# An antibody against an acidic protein surface: notes on a DUF6985 domain

## The target and its site

The target was a DUF6985 domain-containing protein from Paenibacillus, and the sequence shown may be only one domain of it. The binder was an antibody Fv, a heavy-chain and a light-chain variable domain. Residues are numbered sequentially along each chain shown, not by an antibody scheme.

Target sequence: MNSPLLSELIDTYDFIVSNQEEIKNVILQELFEEYSGFQAKYCDDEDDEFMPDLTCVNDLKPLISLARVHILDVIKDGIAYIGFEFDCSWDEEHGFGVMLFKNEVVAMGGSDSSFLSWIANDHLNESSDSK

Starting binder sequence: VH: QVQLQESGPGLVKPSETLSLTCSVSGGSVSGKFLTWIRQPPGKGLEWVGYISRSGSTKYNPSLKSRITISVAPSKNHFSLELTSMTAADTAVYYCARSFLAVPGDDVYWGQGTLVTVSS VL: DIVMTQSPVSLPVTPGEPASISCNSSQSLLHSDGNNRLDWYLQKPGQSPKLMIYLASKLAFGVPDRFSGSGSGTDFTLKISRVEAEDVGVYYCMQSLQLPHTFGPGTRVDIK

Predicted complex (target, then binder):
């Protein structure tokens, strides 16, 4: 993949700024829906100190902290794929990461999910097959 | 872990339609690739098809006219219908879910359900 | 369709010995993103397939580091450095470069 055009970087930045709350909500909602799977992967017991049982999406906020935003060199429709890397309570070493295209969650996992370009390329290639 | 469970009839008569449902827990069907795979007794694995995160369906050409894959997000289920069943369709049917069309360490498979086509 | 082949068909092993399984594809699995779209699954007796290796060489979560994958293009190898009793089963390679996704015929690994 070639480096993004300056216009693509500007458009990507504008999207993030204009849609910050929606992006935050999408990430939290996806993590909430996948949370019991993460609990089983990282913890022996439910309601663990580092991954307590949750009653609502907002209960996730104290468990994660945004560390970095990655703008990838993979572009779709003039917008770059974006990775959000978090520190998290359940995996201090590997963290938590989410790959997005606009407000669509592409992948979620350890911090590598926020920056490995093959993830974005897979999503891009599937989207072209779909259309 | 994300858990997938197939359900449906274990016995189907020739020419009838198979209908299987995959129930997902510990995760969501929304925004995922939802795949069906089958394995005839004593044979290898055969990809049946998937429904993509956008709702687009892709089917194995060998079965294409007989397959329908659909998703019920409100129930966190997805389904396979396979029409005009024959003895060649006897197999263990597996469902699978992944974030990506290319599986990573996020792919989960169901336990499988045996479907026998017999009169 | 991309045809996948595997060798050997059956591989009897002694615990503690290395094992090697080959997979070949009828055309290159190298994607333009630089990754080979080749996966390895293990199906233990009575169980569903479990992903072991993806993109030719990446270990799936929880897979012991005695497993490794290598190869590029049309030729791929799964290796077990020291076979354990729990490694028994049928190993399948699968290509995910193009639809329909296709599996190899399998390699049965059994204890001698």
């Amino acid at each position: 993949m070639n480096s993004p055009l300056l216009s693509e970087l500007i458009d990507t930045y504008d999207f993030i700024v204009s849609n910050q709350e929606e992006i935050k909500n999408v990430i939290l909602q996806e993590l909430f829906e996948e949370y019991s799977g993460f609990q089983a992967k990282y913890c022996d017991d439910e309601d663990d100190e580092f991954m307590p049982d949750l009653t609502c999406v907002n209960d996730l906020k104290p468990l994660i902290s945004l560390a970095r935003v990655h703008i990838l060199d993979v572009i779709k429709d003039g917008i770059a794929y974006i990775g959000f890397e978090f520190d998290c309570s359940w995996d201090e070493e590997h963290g938590f990461g989410v790959m997005l295209f606009k407000n669509e969650v592409v992948a979620m996992g350890g911090s590598d999910s926020s920056f490995l370009s093959w993830i974005a390329n897979d999503h891009l290639n599937e989207s072209s097959d779909s259309k | 872990q994300v858990q997938l469970q197939e359900s449906g009839p274990g016995l189907v008569k020739p020419s009838e339609t198979l209908s299987l449902t995959c129930s997902v827990s510990g995760g969501s069907v929304s925004g995922k690739f939802l795949t069906w795979i089958r394995q005839p007794p004593g044979k290898g694995l055969e990809w049946v098809g998937y429904i993509s995160r956008s709702g687009s369906t892709k089917y194995n050409p060998s079965l294409k006219s007989r397959i329908t894959i659909s998703v019920a997000p409100s129930k966190n289920h997805f389904s396979l219908e396979l029409t005009s069943m024959t003895a060649a369709d006897t197999a263990v049917y597996y469902c699978a879910r992944s974030f990506l069309a290319v599986p990573g360490d996020d792919v989960y498979w169901g336990q499988g359900t045996l479907v026998t086509v017999s009169s | 369709d991309i045809v996948m082949t595997q060798s050997p068909v059956s591989l009897p092993v002694t615990p503690g010995e290395p094992a090697s399984i080959s997979c070949n594809s009828s055309q290159s699995l190298l994607h333009s993103d630089g990754n080979n779209r080749l996966d390895w699954y293990l199906q233990k007796p009575g169980q569903s397939p479990k992903l072991m290796i993806y993109l030719a060489s990446k270990l799936a979560f929880g897979v012991p580091d005695r497993f490794s994958g290598s190869g590029s293009g049309t030729d791929f190898t799964l290796k077990i450095s020291r076979v354990e009793a729990e490694d028994v089963g049928v190993y399948y390679c699968m290509q995910s470069l193009q639809l329909p996704h296709t599996f190899g015929p399998g390699t049965r690994v059994d204890i001698k």

Structures and binding outcomes alike were computed, with a model judging each interface; nothing was measured at the bench.

The site combined acidic and apolar surfaces. One target helix offered Glu30, Glu33 and Glu34; a strand ran from Glu104 to Met108; a second helix held Trp118, Ile119 and Asp122, with His123 and Glu126 close by in sequence. In the starting model, heavy-chain Lys32 and Arg97 formed salt bridges with the first helix, heavy-chain Phe99 packed against the strand, and heavy-chain Leu100 and light-chain Leu55 met target Trp118. This design was the first reference.

## CDR-H3 and CDR-H1 against the first helix

The first variant carried heavy-chain F99K + A101Y, both in CDR-H3. Phe99 had packed on target Glu30, Glu34, Ala107 and Met108, while Ala101 had made a hydrogen bond through its backbone to target Asp122. The variant was predicted to bind more weakly, so the reference stood. The model placed neither new residue reliably. One possible reason is that a charged lysine suited apolar Ala107 and Met108 less well than phenylalanine, but the pair cannot be separated.

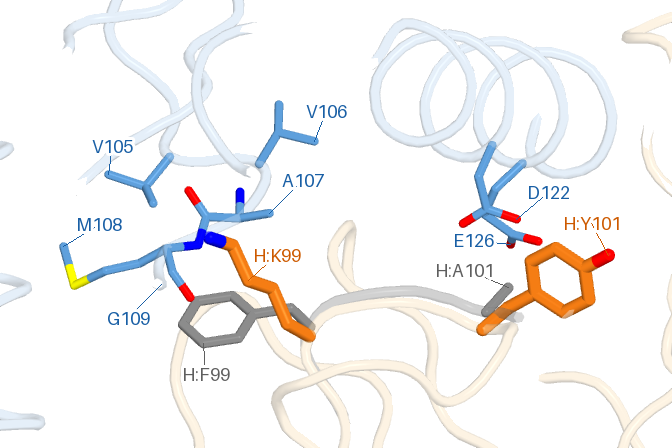
Heavy-chain F99K + A101Y laid onto the earlier design's pose, with old side chains in gray, new ones in orange and target residues, including Ala107, Met108 and Asp122, in blue. Only one of the repeated predictions is pictured each time, with dashes for its possible hydrogen bonds; the discussion ignores those that don't recur across predictions.

The next variant joined heavy-chain K32P in CDR-H1 to light-chain L55Y in CDR-L2. Lys32 had bridged target Glu30 and Glu34; Leu55 had packed on target Trp118. This variant came out behind the reference in the prediction, again without a dependable pose. Proline has no charge to offer the two glutamates, which may have contributed, though the light-chain substitution could also have mattered.

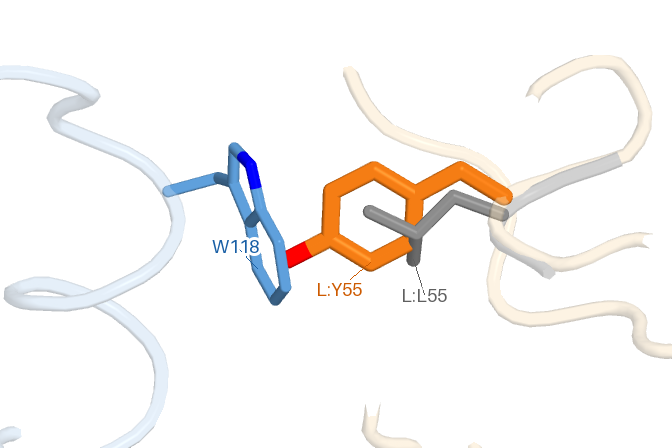
Light-chain L55Y laid onto the earlier design's pose, near target Trp118.

Heavy-chain S28E was then tried alone. Ser28, in CDR-H1, had packed on target Glu33 and made a backbone hydrogen bond to target Glu34. The variant was predicted to bind more weakly than the reference, and its new contacts could not be read with confidence. Like charges repel, so a glutamate added beside two target glutamates was probably unwelcome.

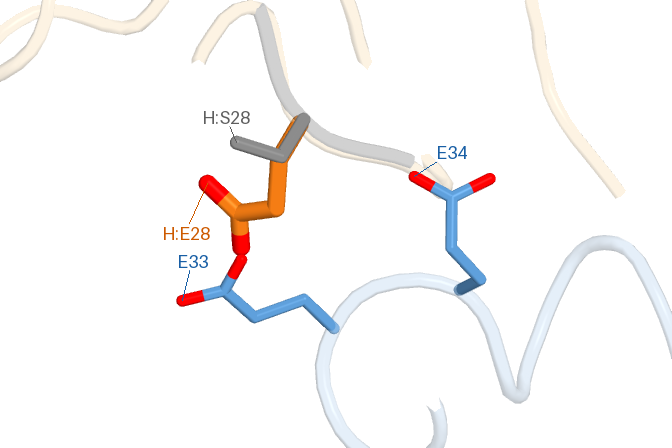
Heavy-chain S28E laid onto the earlier design's pose, with target Glu33 and Glu34.

Heavy-chain G31N + F99Y followed. Gly31, in CDR-H1, had no steady contact with the target; Phe99 still had its packing on Glu30, Glu34, Ala107 and Met108. The variant was predicted to bind far more tightly, and both substitutions were carried forward in a new reference. Tyr99 packed on target Glu30, Ala107 and Met108 and added a hydrogen bond to Glu30, whereas Asn31 still made no steady contact. Elsewhere, heavy-chain Gln1 gained a backbone-to-backbone hydrogen bond with target Gly37, and heavy-chain Arg53 gained one to the backbone of target Val106. Tyrosine's mix of aromatic ring and polar hydroxyl plausibly suited this mixed surface, but the gain belongs to the pair.

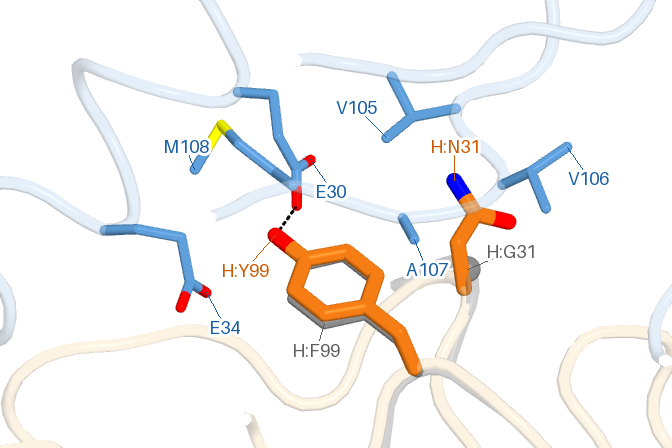
Heavy-chain F99Y + G31N beside target Glu30, Glu34 and the strand from Val105 to Met108.

Against that reference came heavy-chain G26Q + Y99M. Gly26, in CDR-H1, had shared a backbone-to-backbone hydrogen bond with target Gly37, and Tyr99 had the contacts just described. The variant came out behind in the prediction. Gln26 packed on target Ser36 instead, and Met99 kept Ala107 and Met108 but lost Glu30. Methionine cannot replace tyrosine's hydrogen bond, a likely part of the loss, although Gln26 may share the blame.

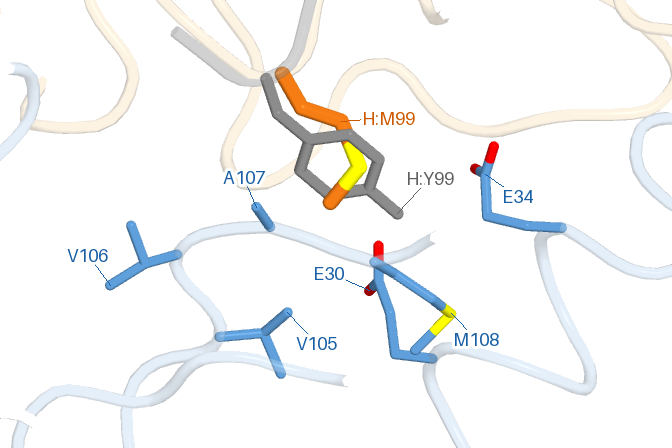
Heavy-chain Y99M beside target Glu30, Glu34 and the strand from Val105 to Met108.

## CDR-H2 beside His123

Heavy-chain R53H changed CDR-H2 alone. Arg53 had formed salt bridges with target Glu104 and Glu126, a hydrogen bond to the backbone of Val106, and packing on His123. The variant was predicted to bind more tightly and became the reference. His53 packed on target His123 and Glu126 and made a hydrogen bond to the backbone of His123. Around it, heavy-chain Gln1 exchanged its backbone contact with target Gly37 for hydrogen bonds to Ser36 and packing on Ala40, while heavy-chain Gly26 lost its bond to Gly37 and heavy-chain Val102 its packing on Asp122. These contacts do not clearly explain why giving up two salt bridges helped; the histidine pairing of aromatic rings may have contributed.

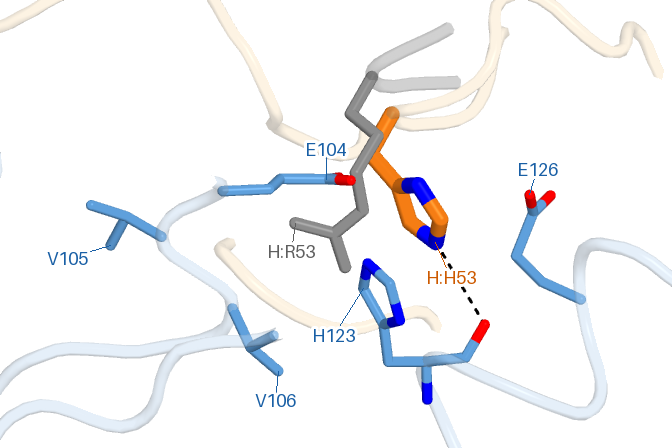
Heavy-chain R53H beside target Glu104, Val105, Val106, His123 and Glu126.

Heavy-chain H53R + light-chain L99T put arginine back at position 53 and altered CDR-L3, where Leu99 had no steady target contact. The variant came out behind the reference in the prediction. Arg53 regained a salt bridge with target Glu126, packing on His123 and a hydrogen bond to the backbone of Val106, and heavy-chain Asn31 reached the backbone of Val105. Light-chain Thr99 still made no steady contact, while light-chain His31 and Asp33 gained contacts with target Asn125 and Asn121. More listed contacts did not mean a better prediction, and they do not explain this one.

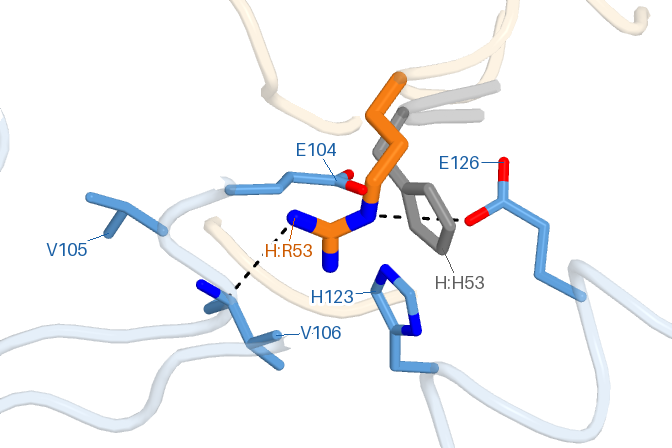
Heavy-chain H53R beside target Glu104, Val105, Val106, His123 and Glu126.

## CDR-H3 along the strand

Heavy-chain Y99W tested position 99 alone. Tyr99 had a hydrogen bond to target Glu30 and packing on Glu30, Ala107 and Met108. The variant was predicted to bind more weakly. Trp99 packed more widely, on Glu30, Glu34 and the strand from Val105 to Met108, but lost the hydrogen bond. The larger ring system apparently did not make up for that polar contact.

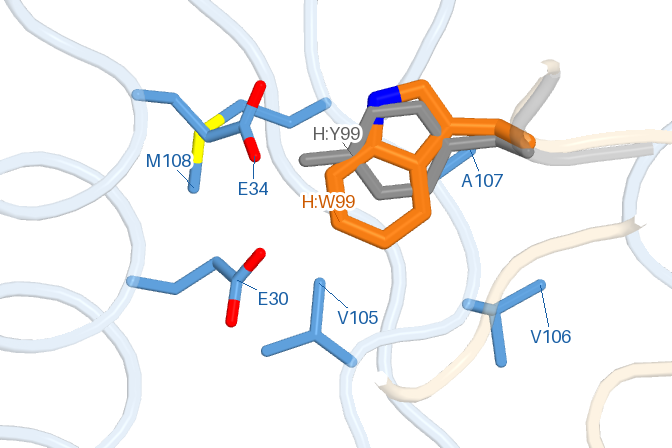
Heavy-chain Y99W beside target Glu30, Glu34 and the strand from Val105 to Met108.

Heavy-chain R97I + Y99F changed two CDR-H3 residues. Arg97 had formed a salt bridge with target Glu34, and Tyr99 its usual contacts. The variant was predicted to bind far more weakly, and no trustworthy pose emerged. Isoleucine cannot pair with an acid and phenylalanine lacks the hydroxyl, so either loss, or both, may have counted.

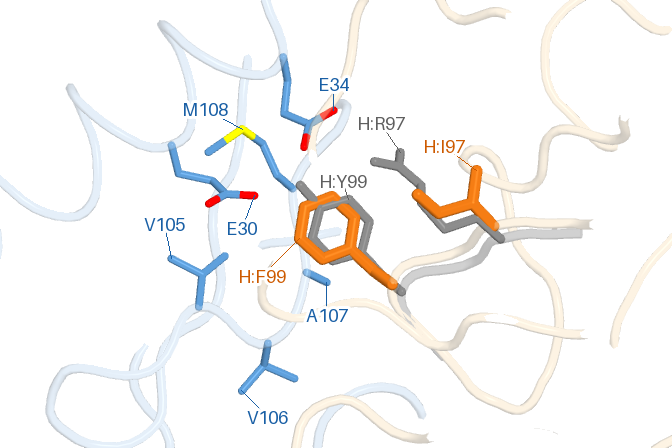
Heavy-chain Y99F + R97I beside target Glu30, Glu34 and the strand from Val105 to Met108.

In heavy-chain H53R + G104S, His53 had touched target His123 and Glu126, while Gly104, in CDR-H3, had no steady contact. The variant came out far behind in the prediction. Arg53 now packed only on His123, and Ser104 packed on target Trp118. Heavy-chain Gly26 regained its backbone bond with Gly37, but Gln1 lost its packing on Ala40 and Val102 its backbone hydrogen bond to Asp122. Those losses may have contributed, without showing which substitution caused them.

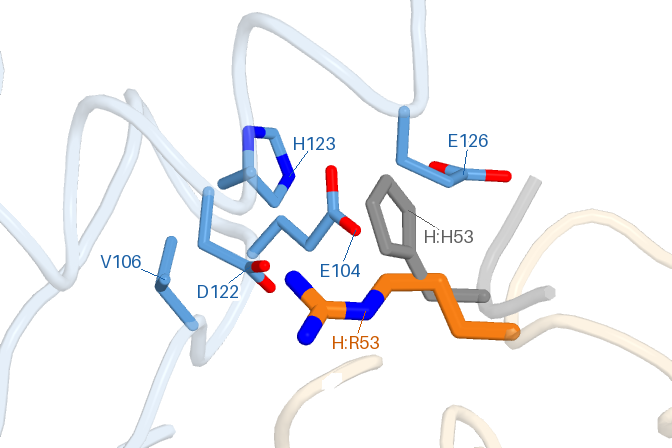
Heavy-chain H53R beside target Glu104, Val106, Asp122, His123 and Glu126.

Heavy-chain N31I + Y99L came next. Asn31 had only a marginal contact with target Glu104 and Val105; Tyr99 held Glu30, Ala107 and Met108. The variant was predicted to bind far more weakly, with neither new residue confidently placed. Both substitutions swapped polar groups for purely apolar ones near target acids, a probable but unseparated cause.

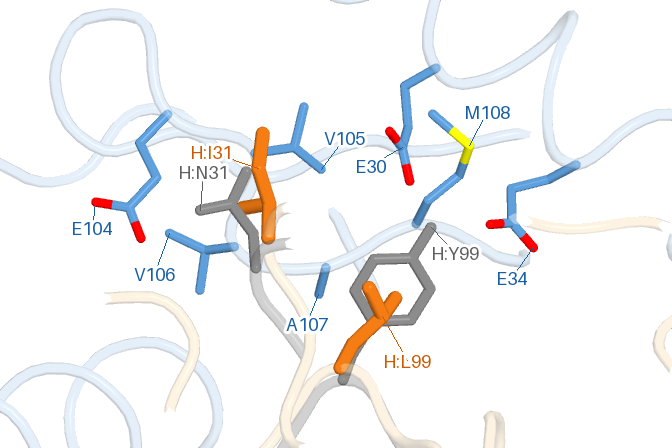
Heavy-chain Y99L + N31I beside target Glu30, Glu34, Glu104 and the strand from Val105 to Met108.

## The heavy-chain loops around the glutamates

Heavy-chain K32N isolated Lys32, which had formed salt bridges with target Glu30 and Glu34. The variant came out far behind in the prediction, and its pose was unreliable. Asparagine is polar but uncharged, so the loss of positive charge was the likeliest reason.

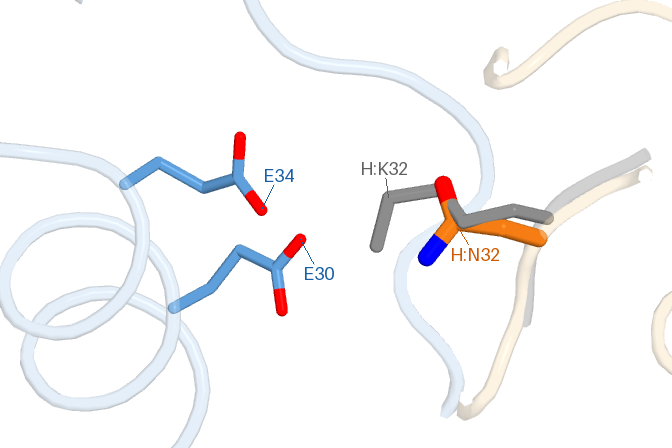
Heavy-chain K32N laid onto the earlier design's pose, with target Glu30 and Glu34.

Heavy-chain H53R + Y99H altered CDR-H2 and CDR-H3 together. His53 had met target His123 and Glu126, and Tyr99 had met Glu30, Ala107 and Met108. Far weaker binding was predicted for this variant. With no dependable pose, the contacts offer no explanation.

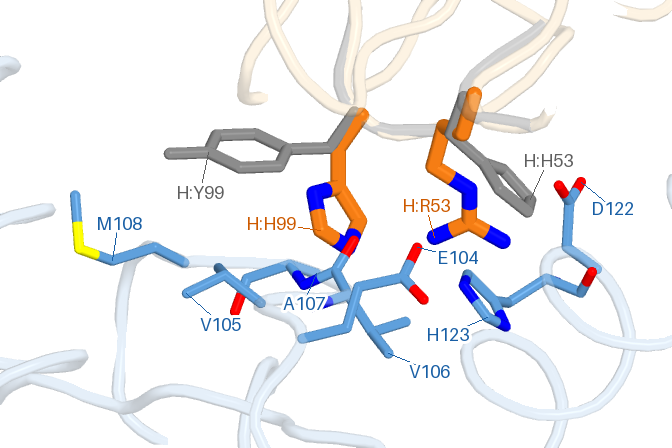
Heavy-chain Y99H + H53R laid onto the earlier design's pose, near target residues including Glu104, Met108 and His123.

Heavy-chain G27S + A101Y paired CDR-H1 with CDR-H3. Gly27 had lain lightly against target Glu33 and Glu34, and Ala101 had its backbone hydrogen bond to Asp122. The variant was predicted to bind far more weakly, and neither residue could be placed with confidence. Added bulk may have been hard to fit, but the model shows no contacts to confirm it.

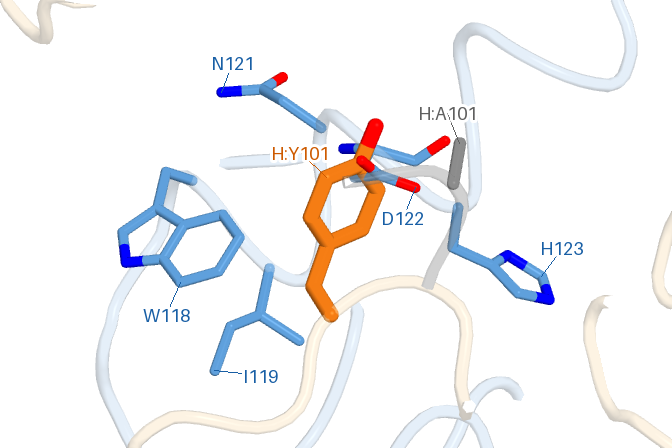
Heavy-chain A101Y laid onto the earlier design's pose, near target Trp118, Ile119, Asn121, Asp122 and His123.

Heavy-chain G26D + F33S changed two CDR-H1 positions. Gly26 had made a backbone hydrogen bond to target Ser36, and Phe33 had packed on Glu126. The variant came out far behind in the prediction. Asp26 packed on Ser36, but Ser33 had no steady contact, and heavy-chain Ser52 and Ser54 lost hydrogen bonds to Glu126. Heavy-chain Gln1 also lost a backbone bond to Ser36. Light-chain Arg37 gained a salt bridge with Asp122 and heavy-chain Leu100 packed on His123, while light-chain Asp33 came close to the like-charged Asp122. Serine is too small to replace phenylalanine's packing, a plausible part of the loss.

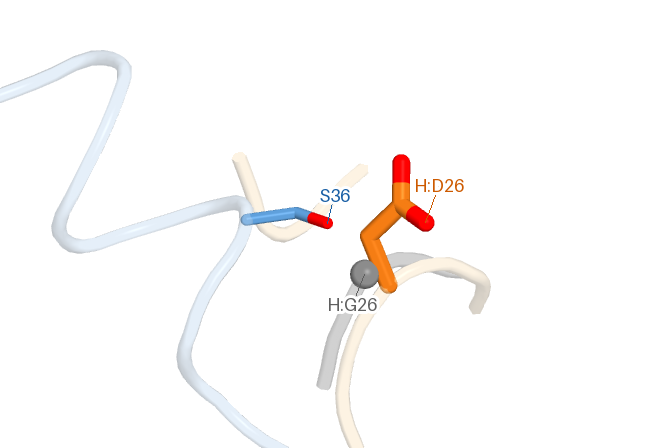
Heavy-chain G26D beside target Ser36.

Heavy-chain Y99H then isolated histidine at position 99, where tyrosine had bonded to target Glu30 and packed on Glu30, Ala107 and Met108. The variant was predicted to bind far more weakly. His99 kept a hydrogen bond to Glu30 and packed on Val105, Val106 and Ala107, but not Met108. Heavy-chain Gln1 and Gly26 lost contacts with Ser36, and Gln1 also lost Ala40, despite gains by heavy-chain Leu100 and Tyr108 and light-chain Arg37. The smaller, more polar ring probably suited the apolar strand less well.

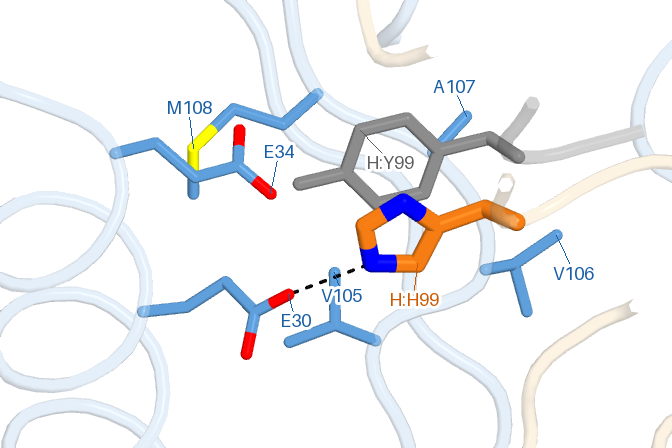
Heavy-chain Y99H beside target Glu30, Glu34 and the strand from Val105 to Met108.

## CDR-H2 and CDR-L1 at the rim

Heavy-chain K58Y + light-chain R37K replaced a CDR-H2 lysine that had no steady contact and a CDR-L1 arginine that only grazed target Asp122. The variant was predicted to bind more tightly, and both substitutions entered the reference. Tyr58 made a hydrogen bond to target Glu126 and packed on Ser127; light-chain Lys37 made only a marginal contact with Trp118. Tyrosine's polar, aromatic side chain offers a likely reason, though the pair was never split.

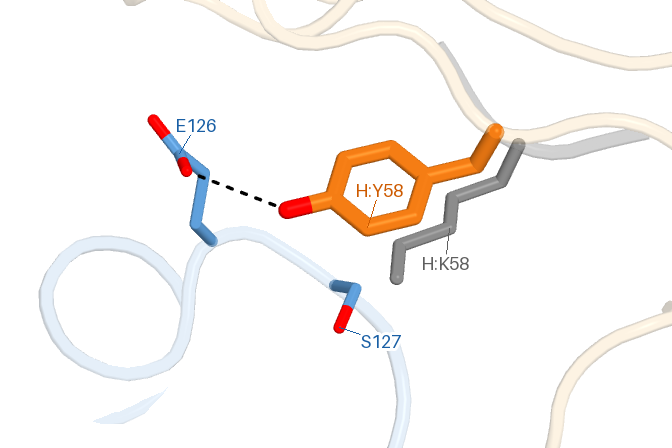
Heavy-chain K58Y beside target Glu126 and Ser127.

## The finished complex

This last reference was the best design overall, and it was predicted to bind far more tightly than the starting one. It carried heavy-chain G31N, R53H, K58Y and F99Y, with light-chain R37K.

Final binder sequence: VH: QVQLQESGPGLVKPSETLSLTCSVSGGSVSNKFLTWIRQPPGKGLEWVGYISHSGSTYYNPSLKSRITISVAPSKNHFSLELTSMTAADTAVYYCARSYLAVPGDDVYWGQGTLVTVSS VL: DIVMTQSPVSLPVTPGEPASISCNSSQSLLHSDGNNKLDWYLQKPGQSPKLMIYLASKLAFGVPDRFSGSGSGTDFTLKISRVEAEDVGVYYCMQSLQLPHTFGPGTRVDIK

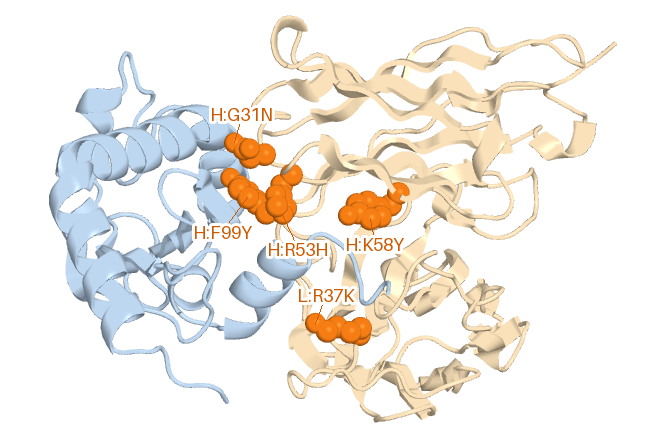
The whole final complex, with the target in pale blue, the binder in pale orange and side chains that differ from the start as orange spheres.

## What this target wants from a binder

The predictions favored a binder that answers acids and apolar surface together. At heavy-chain position 99, they favored tyrosine, which both bonds to target Glu30 and packs on Ala107 and Met108. Tryptophan and histidine each came out behind when tested alone, so neither broad packing nor the hydrogen bond seemed sufficient by itself. Lysine, methionine, phenylalanine and leucine also trailed tyrosine or the original phenylalanine, but always alongside another substitution.

Heavy-chain position 32 favored a positive charge facing Glu30 and Glu34, with asparagine giving the clearest warning. Arg97 appears to play a similar part at Glu34, though it was changed only in a pair. An added acid at heavy-chain position 28 is best avoided.

At heavy-chain position 53, histidine was favored over arginine in the one direct comparison, and every return to arginine, each in a pair, lost ground. Tyrosine at position 58 looks useful near Glu126, with its credit shared with light-chain Lys37. Aromatic Phe33 and compact Gly26, Gly27 and Ala101 are sensible to keep, but that advice is tentative because their substitutions were never isolated. On the light chain, the model favors retaining apolar Leu55 against Trp118, again on evidence from a single paired variant.